Editing a minibinder against the thioesterase YigI

Target, the bacterial medium/long-chain acyl-CoA thioesterase YigI: MKTVGASIIKVSAGEVSIRFRFDPDLTQQHGYIHAGIVSTVLDSACGYAAFSLMPDDAAVLTIEFKINLLSPAQGEWFEAIGRVKKPGRNITVTEGELYAHQGDTQKMVASMVGTMMAVYDRDQIHN

Starting binder: MSEDLRAMRKLIRGMGLDEEEAEELIELAERSEDPEEALRLILEAAVYYDFSRALSGDPEEAERIAREYLERARRFLQ

This is the structural model for those sequences.
């Protein structure tokens, strides 16, 4: 199977969460979700959160992040939460968390700190 | 109204939809009986559209499914 399942999100200014279901095609040979997928979902959640606070004429670019893989990413479904930790006109610091859900329990399986940059058409002219 | 509604509109505009389509969806949501809930429904479909294309092993199928969700949200709001 090939596709990340439907997303259910929660959005407020500076906070975005994304839900997705387990898909065997997303896993490594030991049944864990690949670290690349974990990175992509956390970067998306953090980027959306940062973007939600940026001026209307800005685009968002991730310039760095660090991810800690805290536990095997196994579960029936997952939630990635991105939050702005420190907003700025040019640099926004974000934090991300990935939860695995099994039945009624949840467990944090990864965390992220990410630095997002607002990009404008021409900084010399427009900003 | 609030910074949350502004955030929702901004995110909808940033999900890779055609600009005219995004503005039409936002206007439809804001004319509804519950604009905040309508914006949330549109945003969920738009994020699904963007997120599924980024992670899909079959981008064309993912886009087709995401388009169906957007049309379902549009019809619900009419």
């Amino acid at each position: 199977m090939k596709t990340v399942g439907a997303s259910i999100i929660k959005v407020s200014a500076g906070e975005v969460s994304i839900r997705f279901r387990f898909d065997p095609d997303l896993t490594q040979q030991h049944g864990y979700i690949h670290a690349g997928i974990v990175s992509t979902v956390l970067d998306s959640a953090c980027g959306y959160a940062a973007f939600s606070l940026m001026p209307d004429d800005a685009a968002v670019l991730t310039i760095e992040f660090k991810i800690n893989l805290l536990s095997p990413a196994q579960g029936e479904w997952f939630e990635a939460i991105g939050r702005v930790k420190k907003p700025g006109r040019n640099i926004t610091v974000t934090e991300g968390e990935l939860y695995a859900h099994q039945g009624d329990t949840q467990k944090m399986v990864a965390s992220m700190v990410g630095t997002m940059m607002a990009v404008y058409d021409r900084d010399q002219i427009h900003n | 109204m609030s910074e949350d509604l502004r955030a929702m509109r901004k995110l909808i505009r940033g999900m890779g939809l055609d600009e005219e389509e995004a503005e039409e969806l936002i206007e439809l949501a804001e004319r509804s009986e519950d604009p905040e809930e309508a914006l949330r429904l549109i945003l969920e479909a738009a994020v699904y559209y963007d997120f599924s294309r980024a992670l899909s092993g079959d981008p064309e199928e993912a886009e087709r499914i995401a388009r169906e969700y957007l049309e379902r949200a549009r019809r619900f709001l009419q």

All structures and outcomes here are computed by a structural model and remain unverified by measurement.

The first design changes aspartate 4 to asparagine and methionine 8 to lysine in the binder's first helix. Asp4 touches target Ser12 and hydrogen-bonds to the Ala13 backbone, while Met8 rests on target Val11. These edits compromise the predicted affinity relative to the starting binder, which stays the incumbent. Both positions keep their contacts, but two third-helix contacts disappear. A charge beside the nonpolar Val11 may be unwelcome.

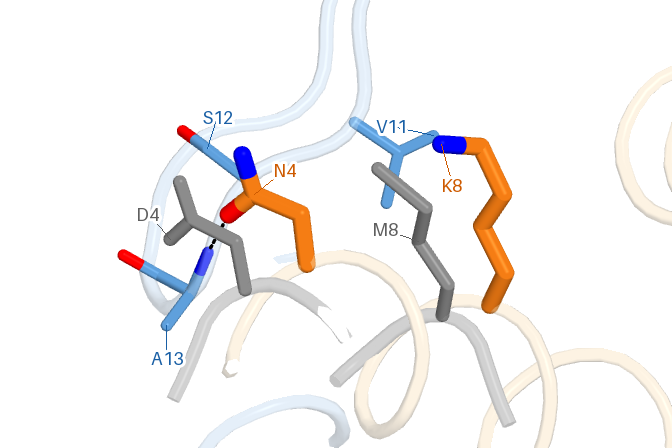
Aspartate 4 to asparagine and methionine 8 to lysine near target Val11, Ser12 and Ala13, with old side chains gray, new ones orange and target residues blue. Throughout, dashed lines are the polar contacts of just the one model drawn; the text counts only contacts that most of the models share.

Next come glycine 14 to arginine, leucine 43 to phenylalanine, aspartate 50 to arginine and glycine 57 to aspartate. Gly14 grazes target Phe51, Leu43 meets target Ile9 and Val11, Asp50 hydrogen-bonds to target Tyr48, and Gly57 has no steady partner. This is likely a poorer binder than the incumbent. Phe43 keeps its partners and Arg14 reaches target Phe51, but Arg50 loses the hydrogen bond, a plausible cost.

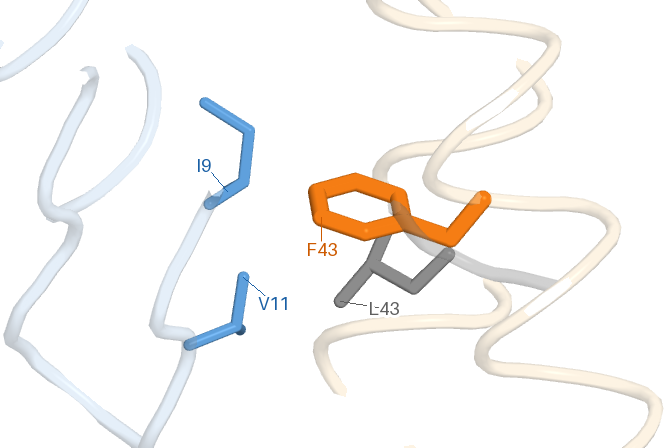
Leucine 43 to phenylalanine beside target Ile9 and Val11.

The following design changes only alanine 7 to isoleucine, where the first helix touches target Ser52. Predicted binding improves, and this becomes the incumbent. Ile7 lies against target Val11, Ser12 and Ala13, probably filling space that a methyl group leaves empty. Binder Lys10 also gains a salt bridge to target Asp56, and binder Glu44 a hydrogen bond to the target's Ile8 backbone, though Asp4 and Arg6 give up hydrogen bonds.

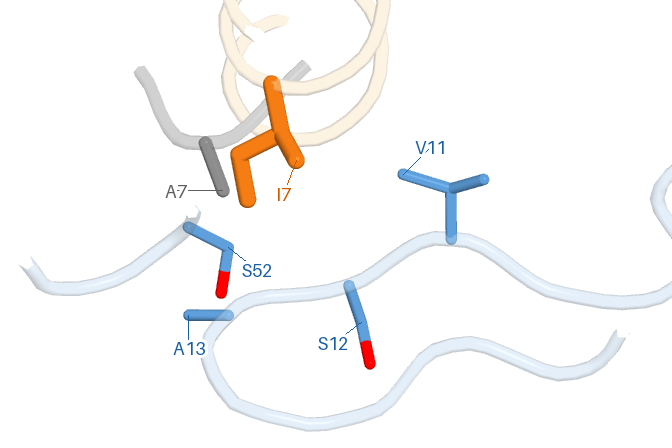
Alanine 7 to isoleucine among target Val11, Ser12, Ala13 and Ser52.

Valine 47 to isoleucine enlarges a third-helix residue lying against target Ile18 and Tyr48. The model classes the edit as affinity-neutral, and the incumbent stays. Ile47 has the same partners, suggesting that the extra carbon fits but adds little.

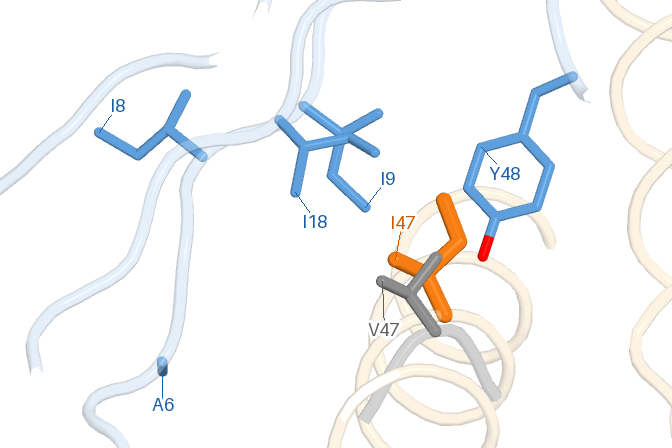
Valine 47 to isoleucine near target Ile8, Ile18 and Tyr48.

Glutamate 44 to arginine reverses a charge on the third helix. Glu44 runs along the target strand from Ala6 to Ile8 and hydrogen-bonds to the Ile8 backbone. There is reason to expect weaker binding, so the edit is dropped. Arg44 touches only target Ser7. A carboxylate can accept a hydrogen bond from a backbone amide and arginine cannot, which may explain the loss.

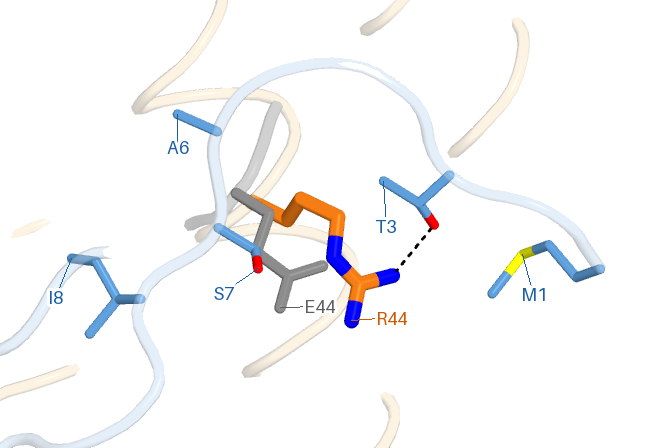
Glutamate 44 to arginine beside target Ala6, Ser7 and Ile8.

Another design combines aspartate 4 to asparagine, arginine 6 to isoleucine, lysine 10 to serine and phenylalanine 51 to glycine. Asp4 and Arg6 now only brush the target. Lys10 touches target Phe51 and Ser52, bonds to the Met54 backbone and pairs with Asp56, while binder Phe51 covers target Val41 and Ser44. The set is predicted to fall far below the incumbent, and the model cannot place the binder reliably. Removing both a salt bridge and a large hydrophobic side chain may be too much.

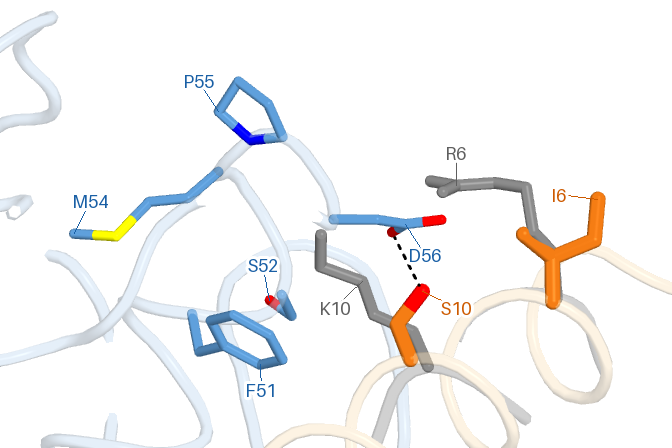
Lysine 10 to serine and arginine 6 to isoleucine near target Phe51, Ser52, Met54 and Asp56.

Methionine 15 to phenylalanine comes with tyrosine 48 to arginine. Met15, in a binder loop, touches target Tyr48, and the binder's own Tyr48 grazes target Thr3. Together the edits give a lower computed affinity and are set aside. Phe15 keeps the same partner, while Arg48 skims target Val4 through Ser7. These contacts do not explain the decline.

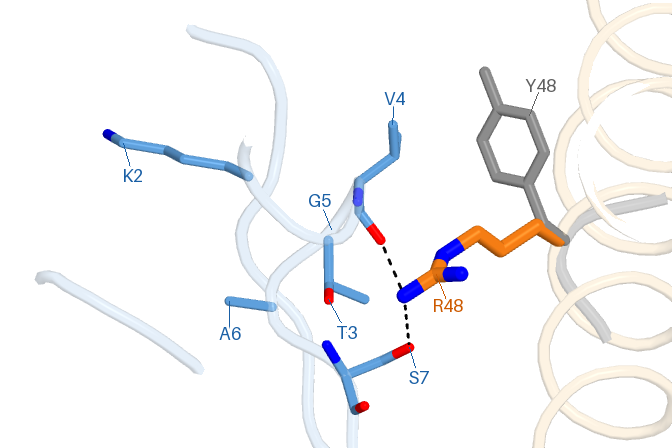
Binder tyrosine 48 to arginine along target Lys2 through Ser7.

The next edits are leucine 11 to phenylalanine, methionine 15 to glutamine, glutamate 44 to arginine and valine 47 to methionine. Leu11, Met15 and Val47 all touch target Tyr48, and Glu44 holds the target's Ile8 backbone. This is likely a far poorer binder than the incumbent, and no dependable bound arrangement emerges. Arg44 is already unfavorable alone, and disturbing three neighbors of the tyrosine probably compounds it.

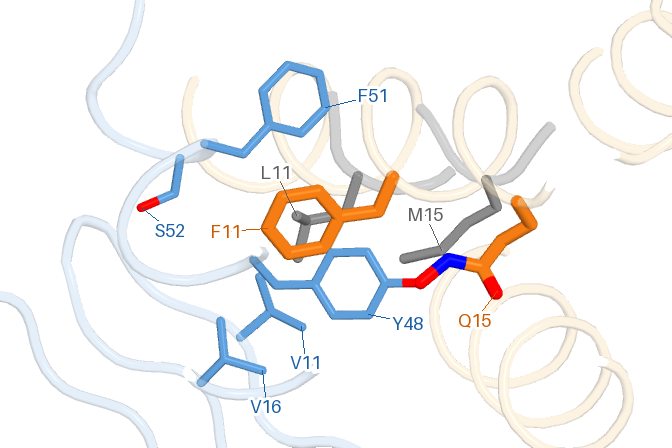
Leucine 11 to phenylalanine and methionine 15 to glutamine near target Val11, Tyr48 and Phe51.

Lysine 10 to tyrosine, leucine 11 to isoleucine, leucine 43 to methionine and phenylalanine 51 to leucine follow. Lys10 supplies the salt bridge to target Asp56, Leu11 meets target Val11, Tyr48 and Phe51, Leu43 touches target Ile8, and binder Phe51 covers target Val41 and Ser44. Predicted binding worsens sharply, leaving the binder's position uncertain. Tyrosine cannot form the salt bridge, although the three hydrophobic swaps may share the blame.

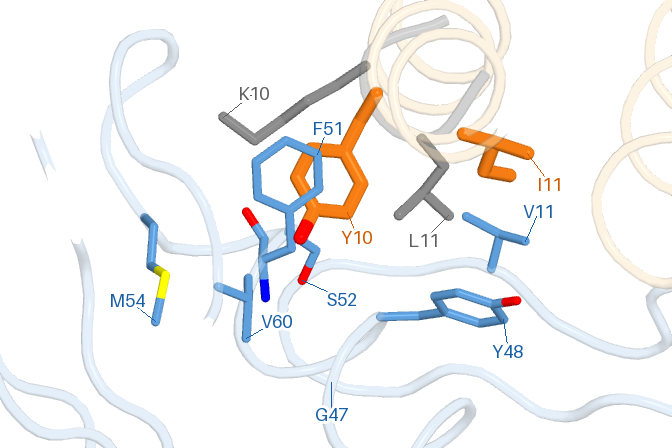
Lysine 10 to tyrosine and leucine 11 to isoleucine, laid onto the earlier design's pose near target Tyr48, Phe51, Ser52 and Met54.

A further design carries aspartate 4 to phenylalanine, arginine 6 to glutamine, methionine 8 to valine and arginine 40 to phenylalanine. Asp4 and Arg6 are marginal contacts, Met8 rests on target Val11, and Arg40 hydrogen-bonds to the target's Ile8 backbone. The set is computed to be affinity-reducing. Phe4 reaches target Val11 as Val8 recedes from it, and Gln6 has no steady partner. Phe40 trades the hydrogen bond for nonpolar contact with Ile8, perhaps a poor exchange.

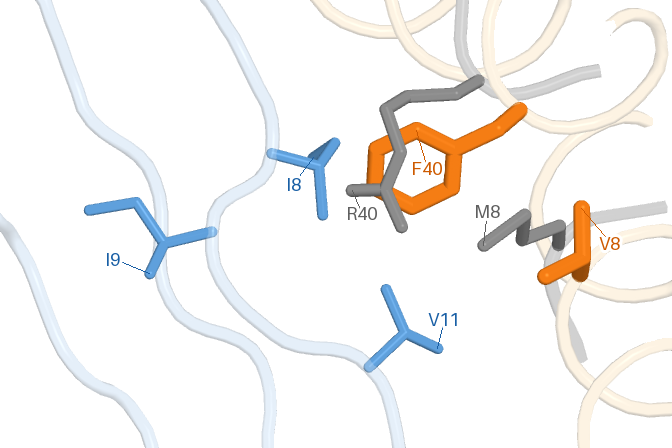
Arginine 40 to phenylalanine and methionine 8 to valine near target Ile8, Ile9 and Val11.

Arginine 40 to tyrosine alters that same third-helix partner of the target's Ile8 backbone, this time alone. Binding is expected to be weaker, and the incumbent stays. Tyr40 bonds to the target's Ile9 backbone instead, and binder Glu44 loses its own bond to Ile8. Arginine's flexible hydrogen-bond donor seems to suit this strand better than a rigid ring.

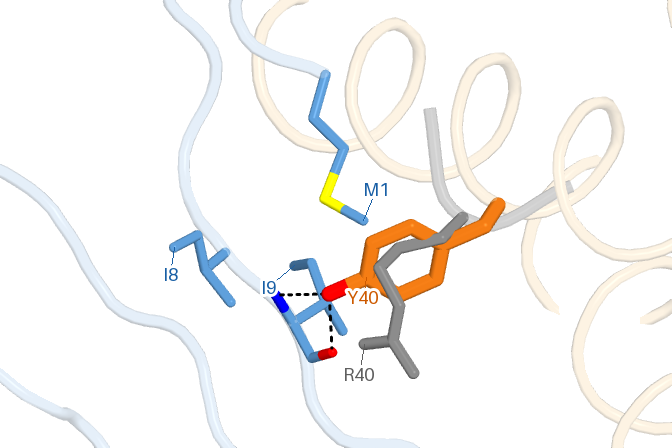
Arginine 40 to tyrosine beside target Ile8 and Ile9.

Isoleucine 7 to methionine, methionine 15 to leucine, arginine 40 to tryptophan and tyrosine 69 to methionine arrive together. Ile7 covers target Val11 to Ala13, Met15 touches target Tyr48, Arg40 holds the Ile8 backbone, and Tyr69 grazes target Ala6. In the model, the set greatly underperforms the incumbent. Trp40 spreads over target Ile8 through Val11, yet both hydrogen bonds to Ile8 vanish, and Met7 leaves Ser12 and Ala13. Broader contact apparently cannot offset such losses.

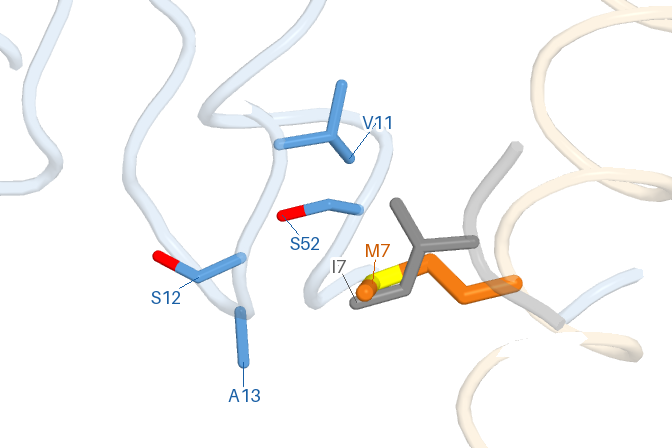
Isoleucine 7 to methionine among target Val11, Ser12, Ala13 and Ser52.

Isoleucine 7 to phenylalanine puts a ring at the position facing target Val11, Ser12 and Ala13. Predicted affinity is severely compromised, so Ile7 stays. Phe7 touches only target Ser12 and Ser52, while binder Met8 loses Val11 and Glu44 loses its backbone bond. The ring may be too bulky here, shifting the rest of the interface.

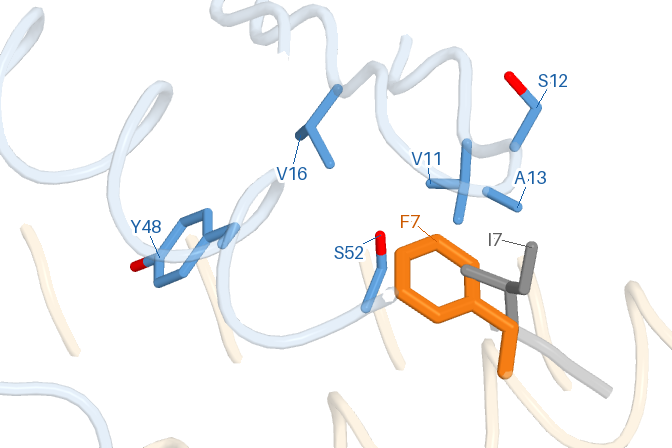
Isoleucine 7 to phenylalanine near target Val11, Ser12, Ala13 and Ser52.

Phenylalanine 51 to methionine and alanine 54 to lysine both lie in the third helix. Binder Phe51 covers target Val41 and Ser44, and Ala54 just reaches target Thr40. The pair likely makes a better binder and becomes the incumbent. Met51 keeps Val41, while Lys54 lies against Thr40 and hydrogen-bonds to Ser44. The slimmer methionine may make room for lysine to reach the hydroxyl, but neither edit is tested alone.

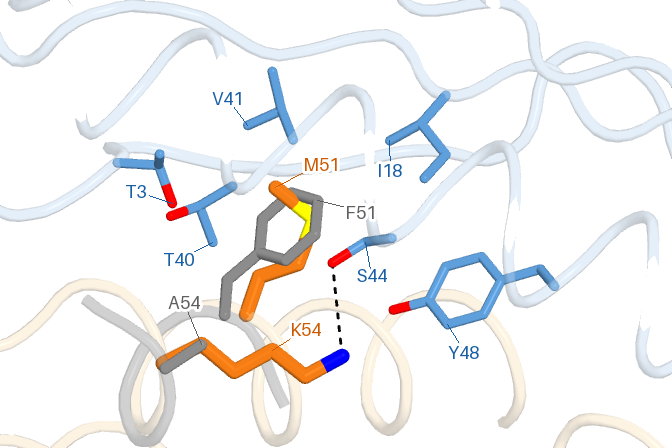
Binder phenylalanine 51 to methionine and alanine 54 to lysine near target Thr40, Val41 and Ser44.

Methionine 8 to isoleucine is paired with methionine 15 to phenylalanine. Met8 now only brushes target Val11, and Met15 touches target Tyr48. Modelled binding worsens, and neither edit is kept. Both positions retain their partners. Binder Glu44 loses some contact with target Ile8, but the cause is unclear.

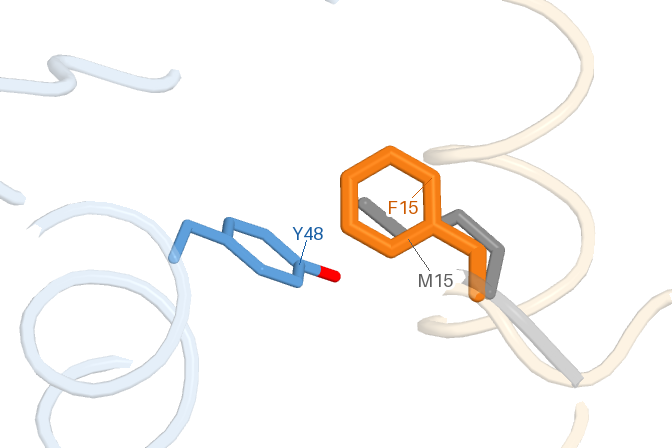
Methionine 15 to phenylalanine beside target Tyr48.

Valine 47 to isoleucine returns, with Val47 now touching target Ile8, Ile18 and Tyr48. The prediction is again affinity-neutral, and valine stays. Ile47 keeps all three partners, so either branched side chain seems to serve this hydrophobic patch.

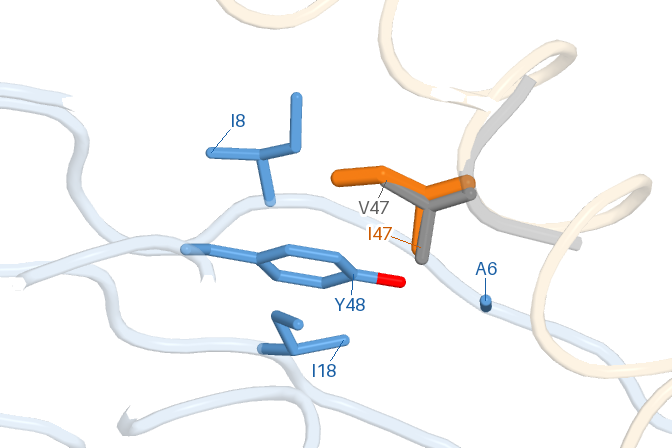
Valine 47 to isoleucine among target Ile8, Ile18 and Tyr48.

The next design has arginine 9 to isoleucine, methionine 15 to phenylalanine, serine 56 to threonine and isoleucine 65 to valine. Arg9 and Ser56 lack steady target contacts, Met15 touches target Tyr48, and Ile65 touches target Lys2. There is reason to expect stronger binding, and all four edits enter the incumbent. Phe15 now meets target Tyr48, Phe51 and Asn127, Thr56 grazes target Met1, and binder Ile9 and Val65 have no steady partners. Aromatic packing may help, but Phe15 also appears in two poorer designs, so any benefit seems to depend on context.

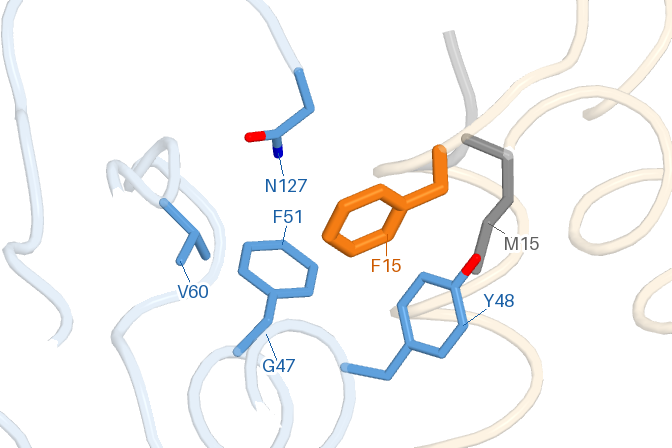
Methionine 15 to phenylalanine near target Tyr48, Phe51 and Asn127.

Leucine 11 to phenylalanine comes with arginine 53 to aspartate. Leu11 sits against target Tyr48 and Phe51, and Arg53 grazes target Asn127. The pair is predicted to underperform the incumbent and is dropped. Phe11 adds target Val11, Val16 and Ser52, but binder Gly14, Phe15 and Asp53 all lose Asn127. Crowding by the ring or the charge reversal could be responsible.

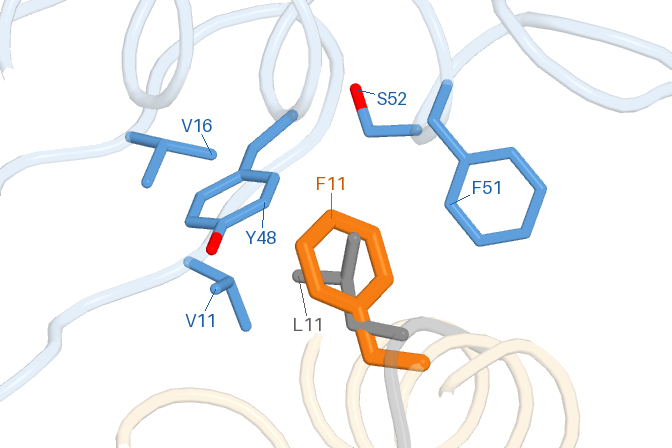
Leucine 11 to phenylalanine among target Val11, Val16, Tyr48, Phe51 and Ser52.

Another set is methionine 8 to lysine, phenylalanine 15 to methionine, tyrosine 48 to asparagine and aspartate 50 to proline. Met8 touches target Val11, Phe15 spans target Tyr48, Phe51 and Asn127, binder Tyr48 meets target Thr3 and Ala6, and Asp50 hydrogen-bonds to target Tyr48. Computed affinity falls, and the incumbent stands. Asn48 bonds to the backbone of target Gly5 and Ala6, but Met15 keeps only the tyrosine, and the Asp50 and Lys54 hydrogen bonds disappear. Proline probably also strains the third helix.

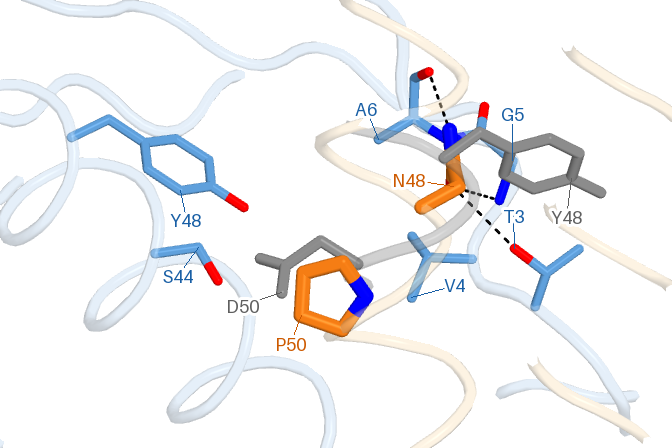
Binder tyrosine 48 to asparagine and aspartate 50 to proline near target Gly5, Ala6, Ser44 and Tyr48.

The best design carries Ile7, Ile9, Phe15, Met51, Lys54, Thr56 and Val65. It is predicted to bind far better than the starting binder, with a confidently modelled interface.

Final binder: MSEDLRIMIKLIRGFGLDEEEAEELIELAERSEDPEEALRLILEAAVYYDMSRKLTGDPEEAERVAREYLERARRFLQ

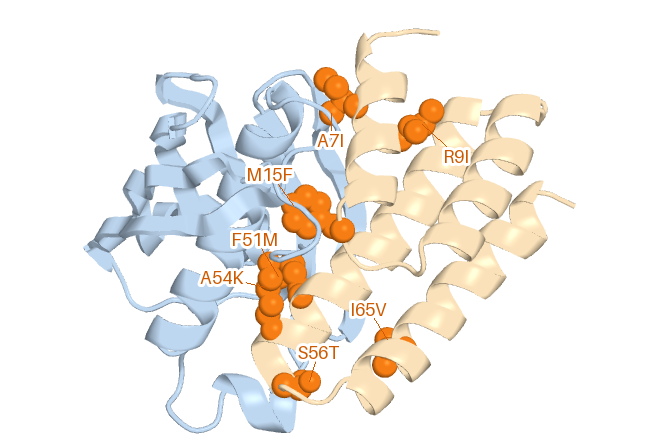
The final complex, with the target pale blue, the binder pale orange and side chains that differ from the start as orange spheres.

For this target, the predictions favor closely fitted hydrophobic side chains from the binder's first and third helices. Isoleucine at 7, against target Val11 to Ala13, is the only gain traced to a single edit. Leu11, Phe15 and either valine or isoleucine at 47 surround target Tyr48, while Leu43, Met51 and Leu55 cover target Ile8, Val41 and Ile37, respectively.

They also favor keeping the polar partners: binder Lys10 for target Asp56 and the Met54 backbone, Glu44 and Arg40 beside the target strand at Ile8, Asp50 for target Tyr48, and Lys54, introduced with Met51, for target Ser44. They disfavor phenylalanine at 7, aromatics at 40 and arginine at 44. Designs that replace Met8, Lys10, Leu11 or Asp50 are also all predicted to bind more weakly, though always with other edits present. Extra bulk is best avoided wherever it costs an existing hydrogen bond.